Student: The target is Ferredoxin-2: MTYVVTDNCIACKYTDCVEVCPVDCFYEGENTLVIHPDECIDCGVCEPECPADAIRPDTEPGMEDWVEFNRTYASQWPVITIKKDPMPDHKKYDGETGKREKYFSPNPGTGD

The starting binder is: SSRERRERRMSELAEEMKPEVIRRIQEKIAERDTPKRRRSLRRMKRMSREEIKAKYAKYMRYRLGL

In silico complex, binder last:
């Protein structure tokens, strides 16, 4: 069981969550974050940190695709453990739906 | 007053539970023994009580009602 980063993070990337992760299992993309599902300890401490409510338990209905999305990119992207400034246009994209299809970038971020 | 006394007691009980929440997280970290997990555990054990309260305040308040 794990938490996963979902659509609300895309194009916002607030990063408030990374500093509270006790096992440093967040990985940084160009415009979003992912959690490594196999490193996560299912503690949930990161969930209330996200201003966009992007972090959800995998037990929510319909999360199977998001688990695999997170697993796919967690193996490719650099680890991030220190909070950064949000994406420049985060206010424009905060609360928009369907961002995975419209804006998602598969490119890695810079990490720590 | 009776209400004030009850509120003070509930606050005291919440403070008594916060160390147990942290111990539970440490136990989850320790379920696997890897170099990364050992570093995480050492880091967490070095945190002061005040650092713990600040870092995990939202989790305790919003998920646990503490």

All structures and binding effects here are predicted rather than measured, and may be mistaken.

Should K28W/R32Y/K55Y be considered a downgrade from the starting binder?

Tutor: Yes, a large predicted downgrade. W28 spreads from target I41 onto V23 and E39, and Y55 keeps a hydrogen bond to the target's E19 backbone. However, Y32 loses arginine's bond to the target's D38 backbone, and binder I25 and I29 lose packing. No single edit can be blamed.

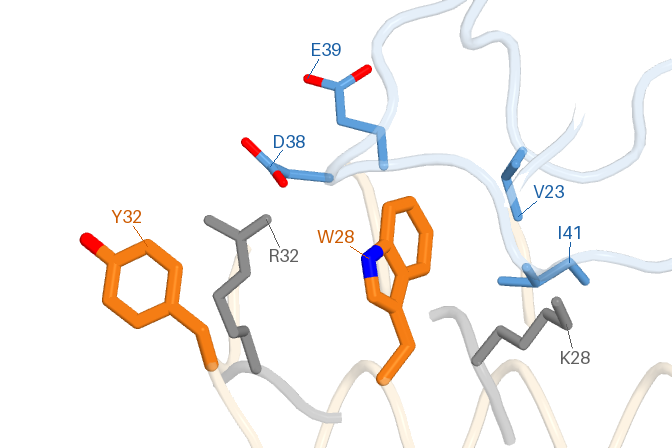
K28W/R32Y near target V23, D38, E39 and I41, with the old binder overlaid on the new pose, old side chains gray, new ones orange and target residues blue. Only one of the repeated predictions is pictured each time, with dashes for its possible hydrogen bonds; some don't hold up in repeat predictions, and the text doesn't count them.

Student: Characterise the effect of K28I on the parent, meaning the best design so far.

Tutor: Strongly unfavourable: predicted binding suffers. K28 lies against target I41, and with isoleucine the binder has no reliable placement. Lysine's long, flexible chain and positive charge may suit this acidic loop better than a short, branched hydrocarbon.

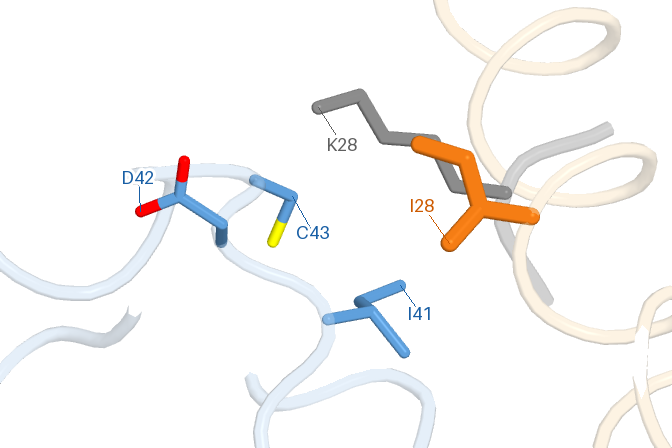
K28I beside target I41, D42 and C43.

Student: Assuming S40M were built, would it beat the parent?

Tutor: Probably not; it is predicted to fall far short. In helix 2, S40 hydrogen-bonds to the target's P22 backbone. Methionine rests on target V23 instead, the binder shifts, and its R43 also loses a bond to P22. The side chain may be too large for this spot.

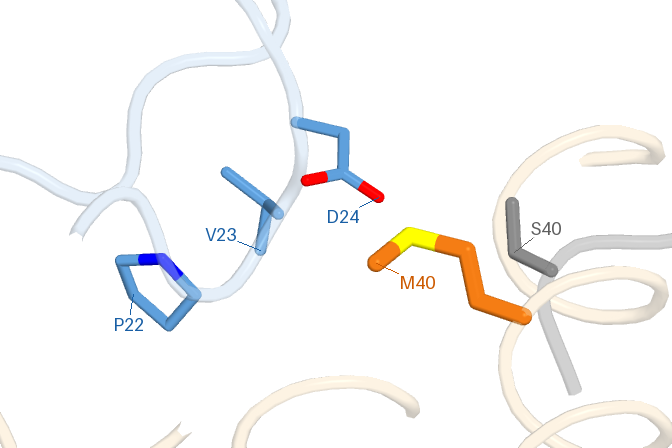
S40M near target P22, V23 and D24, with the old binder overlaid on the new pose.

Student: After I29L/R43H/R63N, does the binder bind more or less avidly?

Tutor: Much less avidly, the predictions suggest. Position 29 trades target P22 and V23 for I41. H43 loses arginine's hydrogen bond to target P22 and salt bridge with D24, while N63 loses the bond to target Y3 and bridge with E47. Removing two charge pairs plausibly hurts, though the edits are not separated.

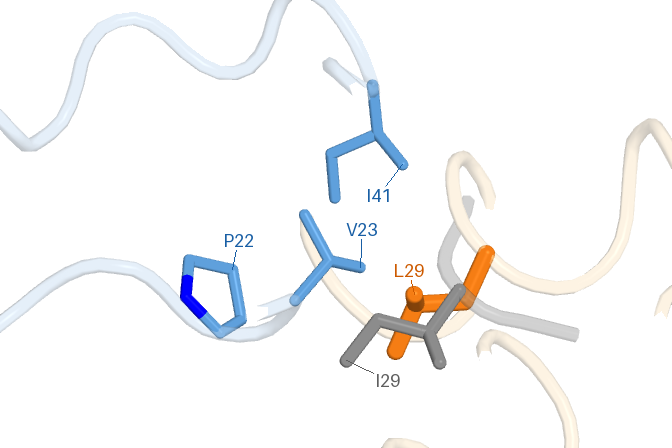
I29L beside target P22, V23 and I41.

Student: Does K28F/Y56L/K58E make a better or a worse binder?

Tutor: A far worse one in the predictions, with no dependable pose. In the parent, K28 touches target I41, Y56 covers target V20 and V45 and bonds to the V20 backbone, and K58 lies against target P48 and E49. Leucine cannot make tyrosine's bond, and glutamate may repel E49, but any of the three edits could be responsible.

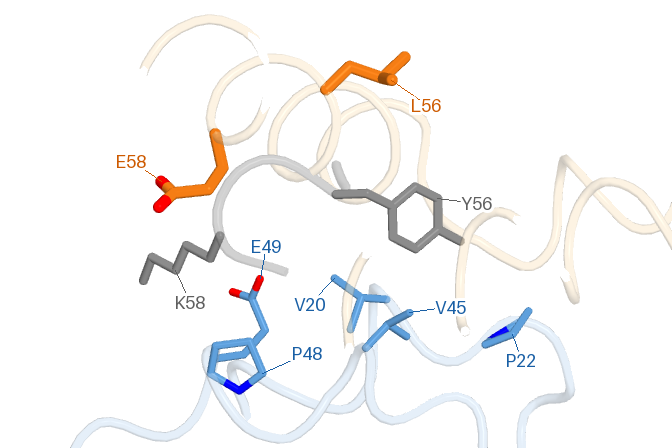
Y56L/K58E overlaid on the parent's pose, near target V20, P22, V45, P48 and E49.

Student: Say we put S40A into the binder. Gain, loss, or no real change?

Tutor: A predicted gain, and this becomes the parent. Like methionine, alanine gives up the bond to target P22 and touches V23, so its smaller size probably makes the difference. In helix 1, V21 now meets target P22, and R24 lies against target I41 and bonds to its backbone. Binder I25, I29 and R32 each lose a contact.

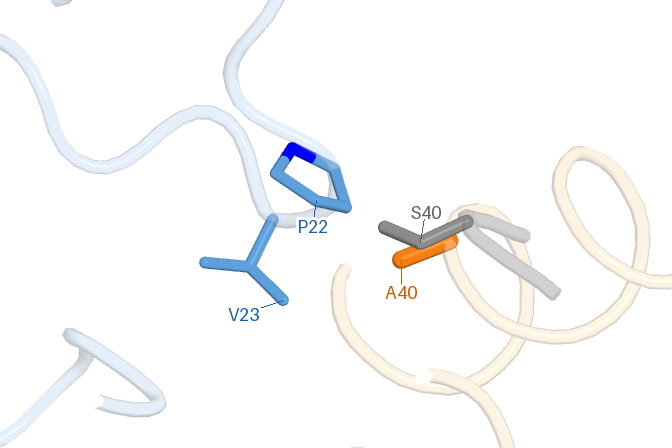
S40A beside target P22 and V23.

Student: Should I25H count as a downgrade from this parent?

Tutor: Yes, a steep predicted downgrade. I25 in helix 1 rests on target V23, and with histidine the binder's placement becomes uncertain. A polar ring is probably a poor partner for that small hydrophobic surface.

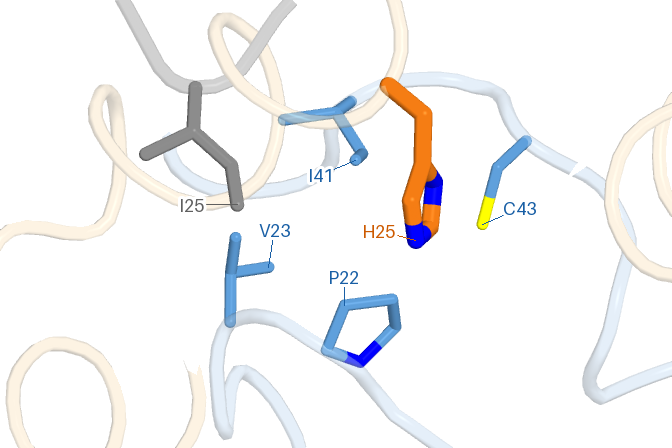
I25H overlaid on the parent's pose, near target P22, V23, I41 and C43.

Student: How would you characterise the effect of K55Y alone?

Tutor: Very unfavourable for predicted binding. K55 in helix 3 bonds to the target's E19 backbone and leans on V20, whereas this design finds no convincing pose. Tyrosine makes both contacts in K28W/R32Y/K55Y, so the contacts do not readily explain the loss.

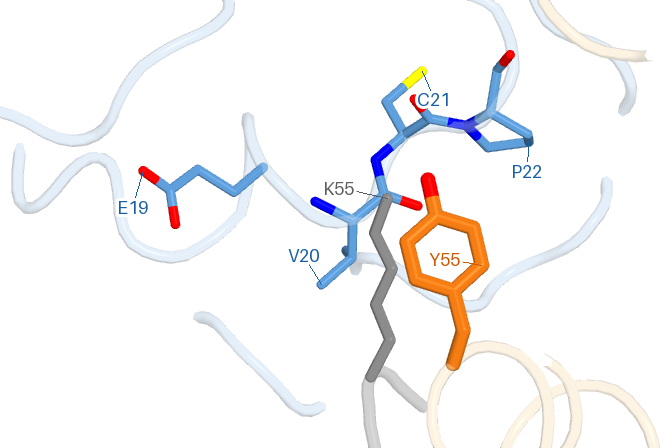
K55Y beside target E19, V20, C21 and P22.

Student: If L13F/V21L/Y62M were built, would it beat the parent?

Tutor: Most likely, yes: predicted binding improves, and all three edits carry forward. Position 21 moves its contact from target P22 to C43, and binder Y59 gains a bond to that cysteine's backbone. M62 touches target P48 as tyrosine does, and position 13 has no lasting contact either way. Leucine's longer reach may help, but the credit belongs to the set.

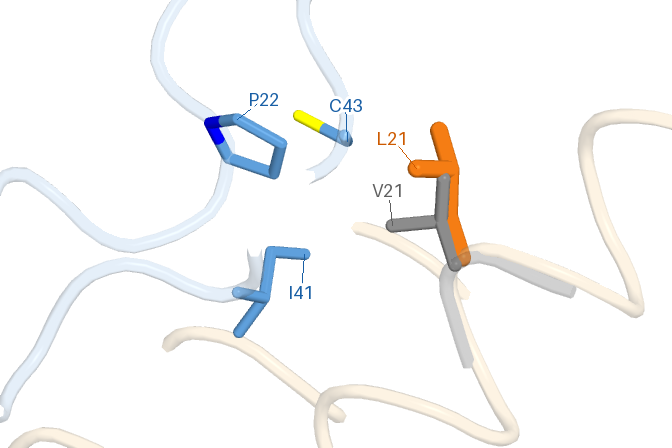
V21L beside target P22, I41 and C43.

Student: After E4A/Q26E/M44T, is binding more or less avid?

Tutor: Apparently neither; predicted binding is about the same, and the parent stays. Binder positions 4 and 26 make no persistent contact, and position 44 only grazes target P22 with either side chain, which probably explains the tolerance.

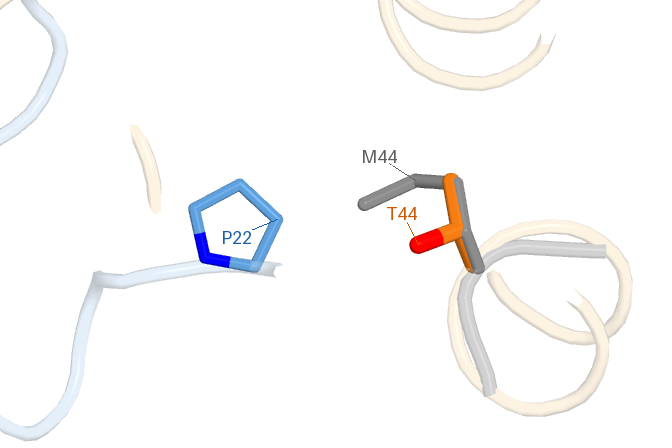
M44T beside target P22.

Student: Does R24F turn this into a better or a worse binder?

Tutor: A worse binder, as modelled. R24 hydrogen-bonds to the backbone of target I41 and D42. Phenylalanine keeps the packing against I41 and adds C43, but its ring cannot make those bonds, and the extra packing seems not to compensate.

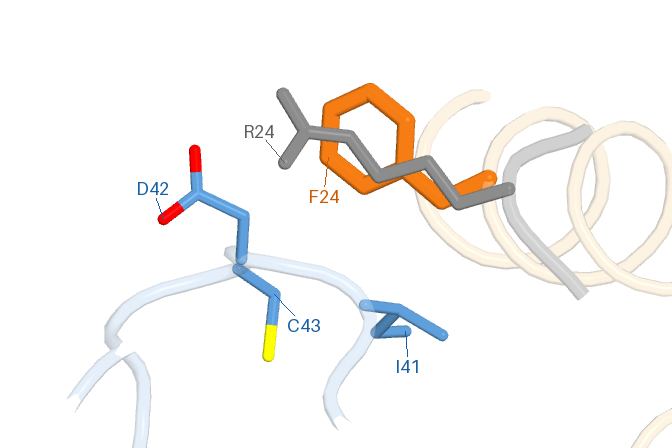
R24F beside target I41, D42 and C43.

Student: Say we introduced R24W/R43Y/K58I. Gain, loss, or no real change?

Tutor: A large predicted loss. W24 covers target I41, D42 and C43 but keeps only the bond to I41. Y43 lets go of target P22 and D24, and I58 retains its packing but loses the salt bridge with target E49. The binder shifts, and its L21, I25 and K28 lose contacts. Stripping three positive charges from opposite an acidic surface may be the shared cost.

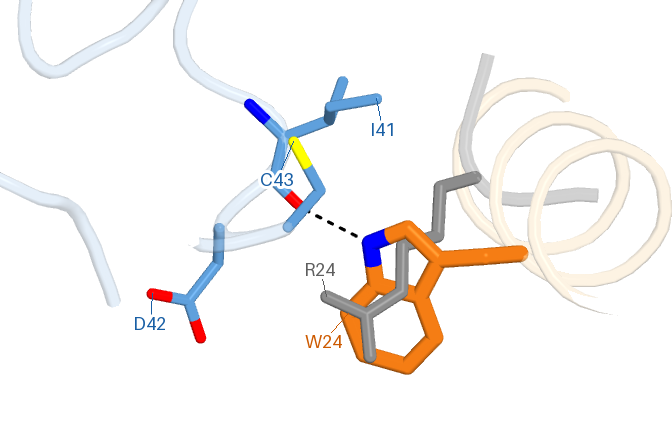
R24W beside target I41, D42 and C43.

Student: Is K36F/K55R/K58E a downgrade from the parent?

Tutor: Yes, a severe one by prediction, leaving no trustworthy pose. K36 bonds to the target's D24 backbone and Y27 and forms a salt bridge with E39, none of which phenylalanine can do. E58 would face target E49 with a like charge, while R55 keeps the positive charge near target V20. K36F and K58E are the likelier culprits, though neither is isolated.

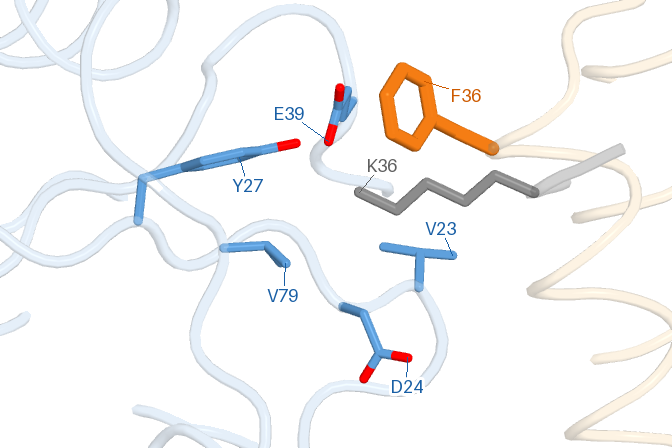
K36F overlaid on the parent's pose, near target V23, D24, Y27, E39 and V79.

Student: Characterise the effect of L21V/R24K/E51T.

Tutor: Unfavourable: modelled binding suffers greatly. V21 loses leucine's contact with target C43, K24 loses arginine's hold on target I41 and D42, and the binder moves. Position 51 has no regular contact before or after. Charge alone seems insufficient to keep the bonds at position 24, although shortening residue 21 may also dislodge them.

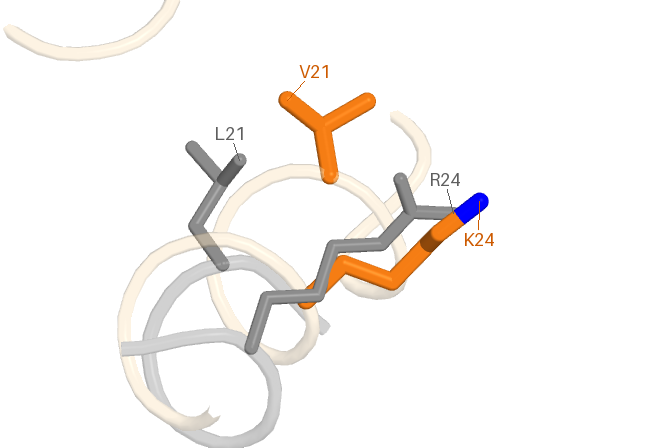
L21V/R24K, with the old binder overlaid on the new pose and no target residue near enough to draw.

Student: Assuming L21F were built, would it beat the parent?

Tutor: Probably not; they are predicted to be about even, so leucine stays. Phenylalanine keeps target C43 and adds I41 and V45. Binder I25 also gains target I41, while Y59 loses target P48. There appears to be room for a larger hydrophobic group, without a clear benefit.

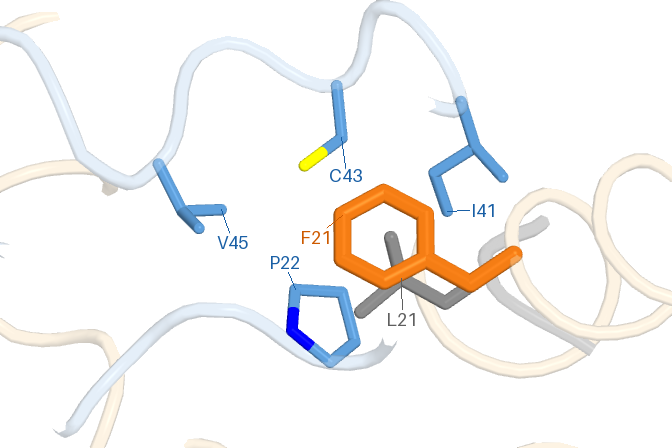
L21F beside target P22, I41, C43 and V45.

Student: After L21E, does the binder bind more or less avidly?

Tutor: Far less avidly, by prediction. Glutamate loses the contact with target C43, and nearby binder R24 loses its grip on target I41 and D42. New contacts from binder K28, R32 and K36 do not make up for this. A negative charge probably suits neither the hydrophobic patch nor its acidic surroundings.

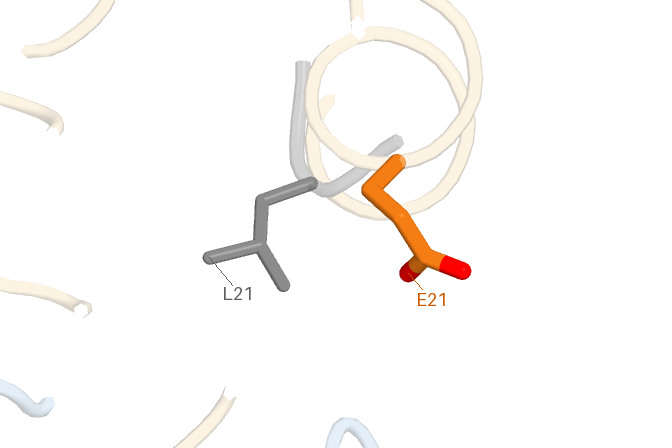
L21E, with the old binder overlaid on the new pose and no target residue near enough to draw.

Student: Which design is best overall?

Tutor: The one carrying L13F/V21L/S40A/Y62M, predicted to bind far better than the start, with a confidently modelled interface: SSRERRERRMSEFAEEMKPELIRRIQEKIAERDTPKRRRALRRMKRMSREEIKAKYAKYMRMRLGL

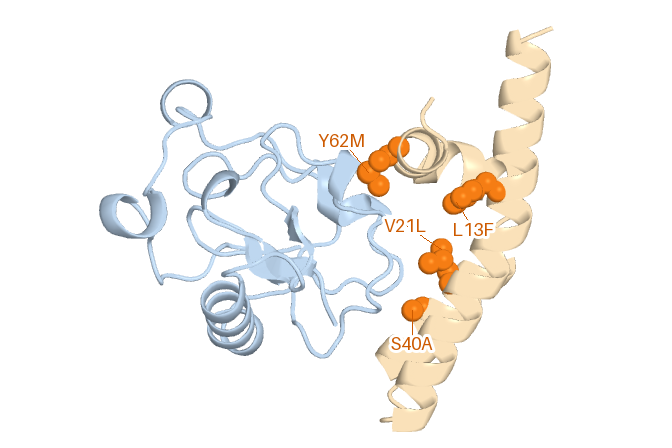
The final complex, with the target pale blue, the binder pale orange and the L13F/V21L/S40A/Y62M side chains as orange spheres.

Student: What does this target want from a binder?

Tutor: The predictions favor hydrophobic packing surrounded by long, positive side chains. On the binder, that means leucine or phenylalanine at 21 against target C43, with isoleucine at 25 and a small alanine at 40 against target V23. Binder Y56 and Y59 cover target V45 and bond to the backbone of V20 and C43, respectively.

Around them, the predictions favor keeping binder R24 for the target's I41 and D42 backbone, K28 for target D38 and I41, and K55 for target V20. Binder K36, R43 and K58 pair with target E39, D24 and E49, respectively, though the case for keeping these three rests on combined edits. The predictions argue against replacing these positive residues with aromatic or branched hydrophobic ones, and against glutamate at 21, histidine at 25 or methionine's bulk at 40.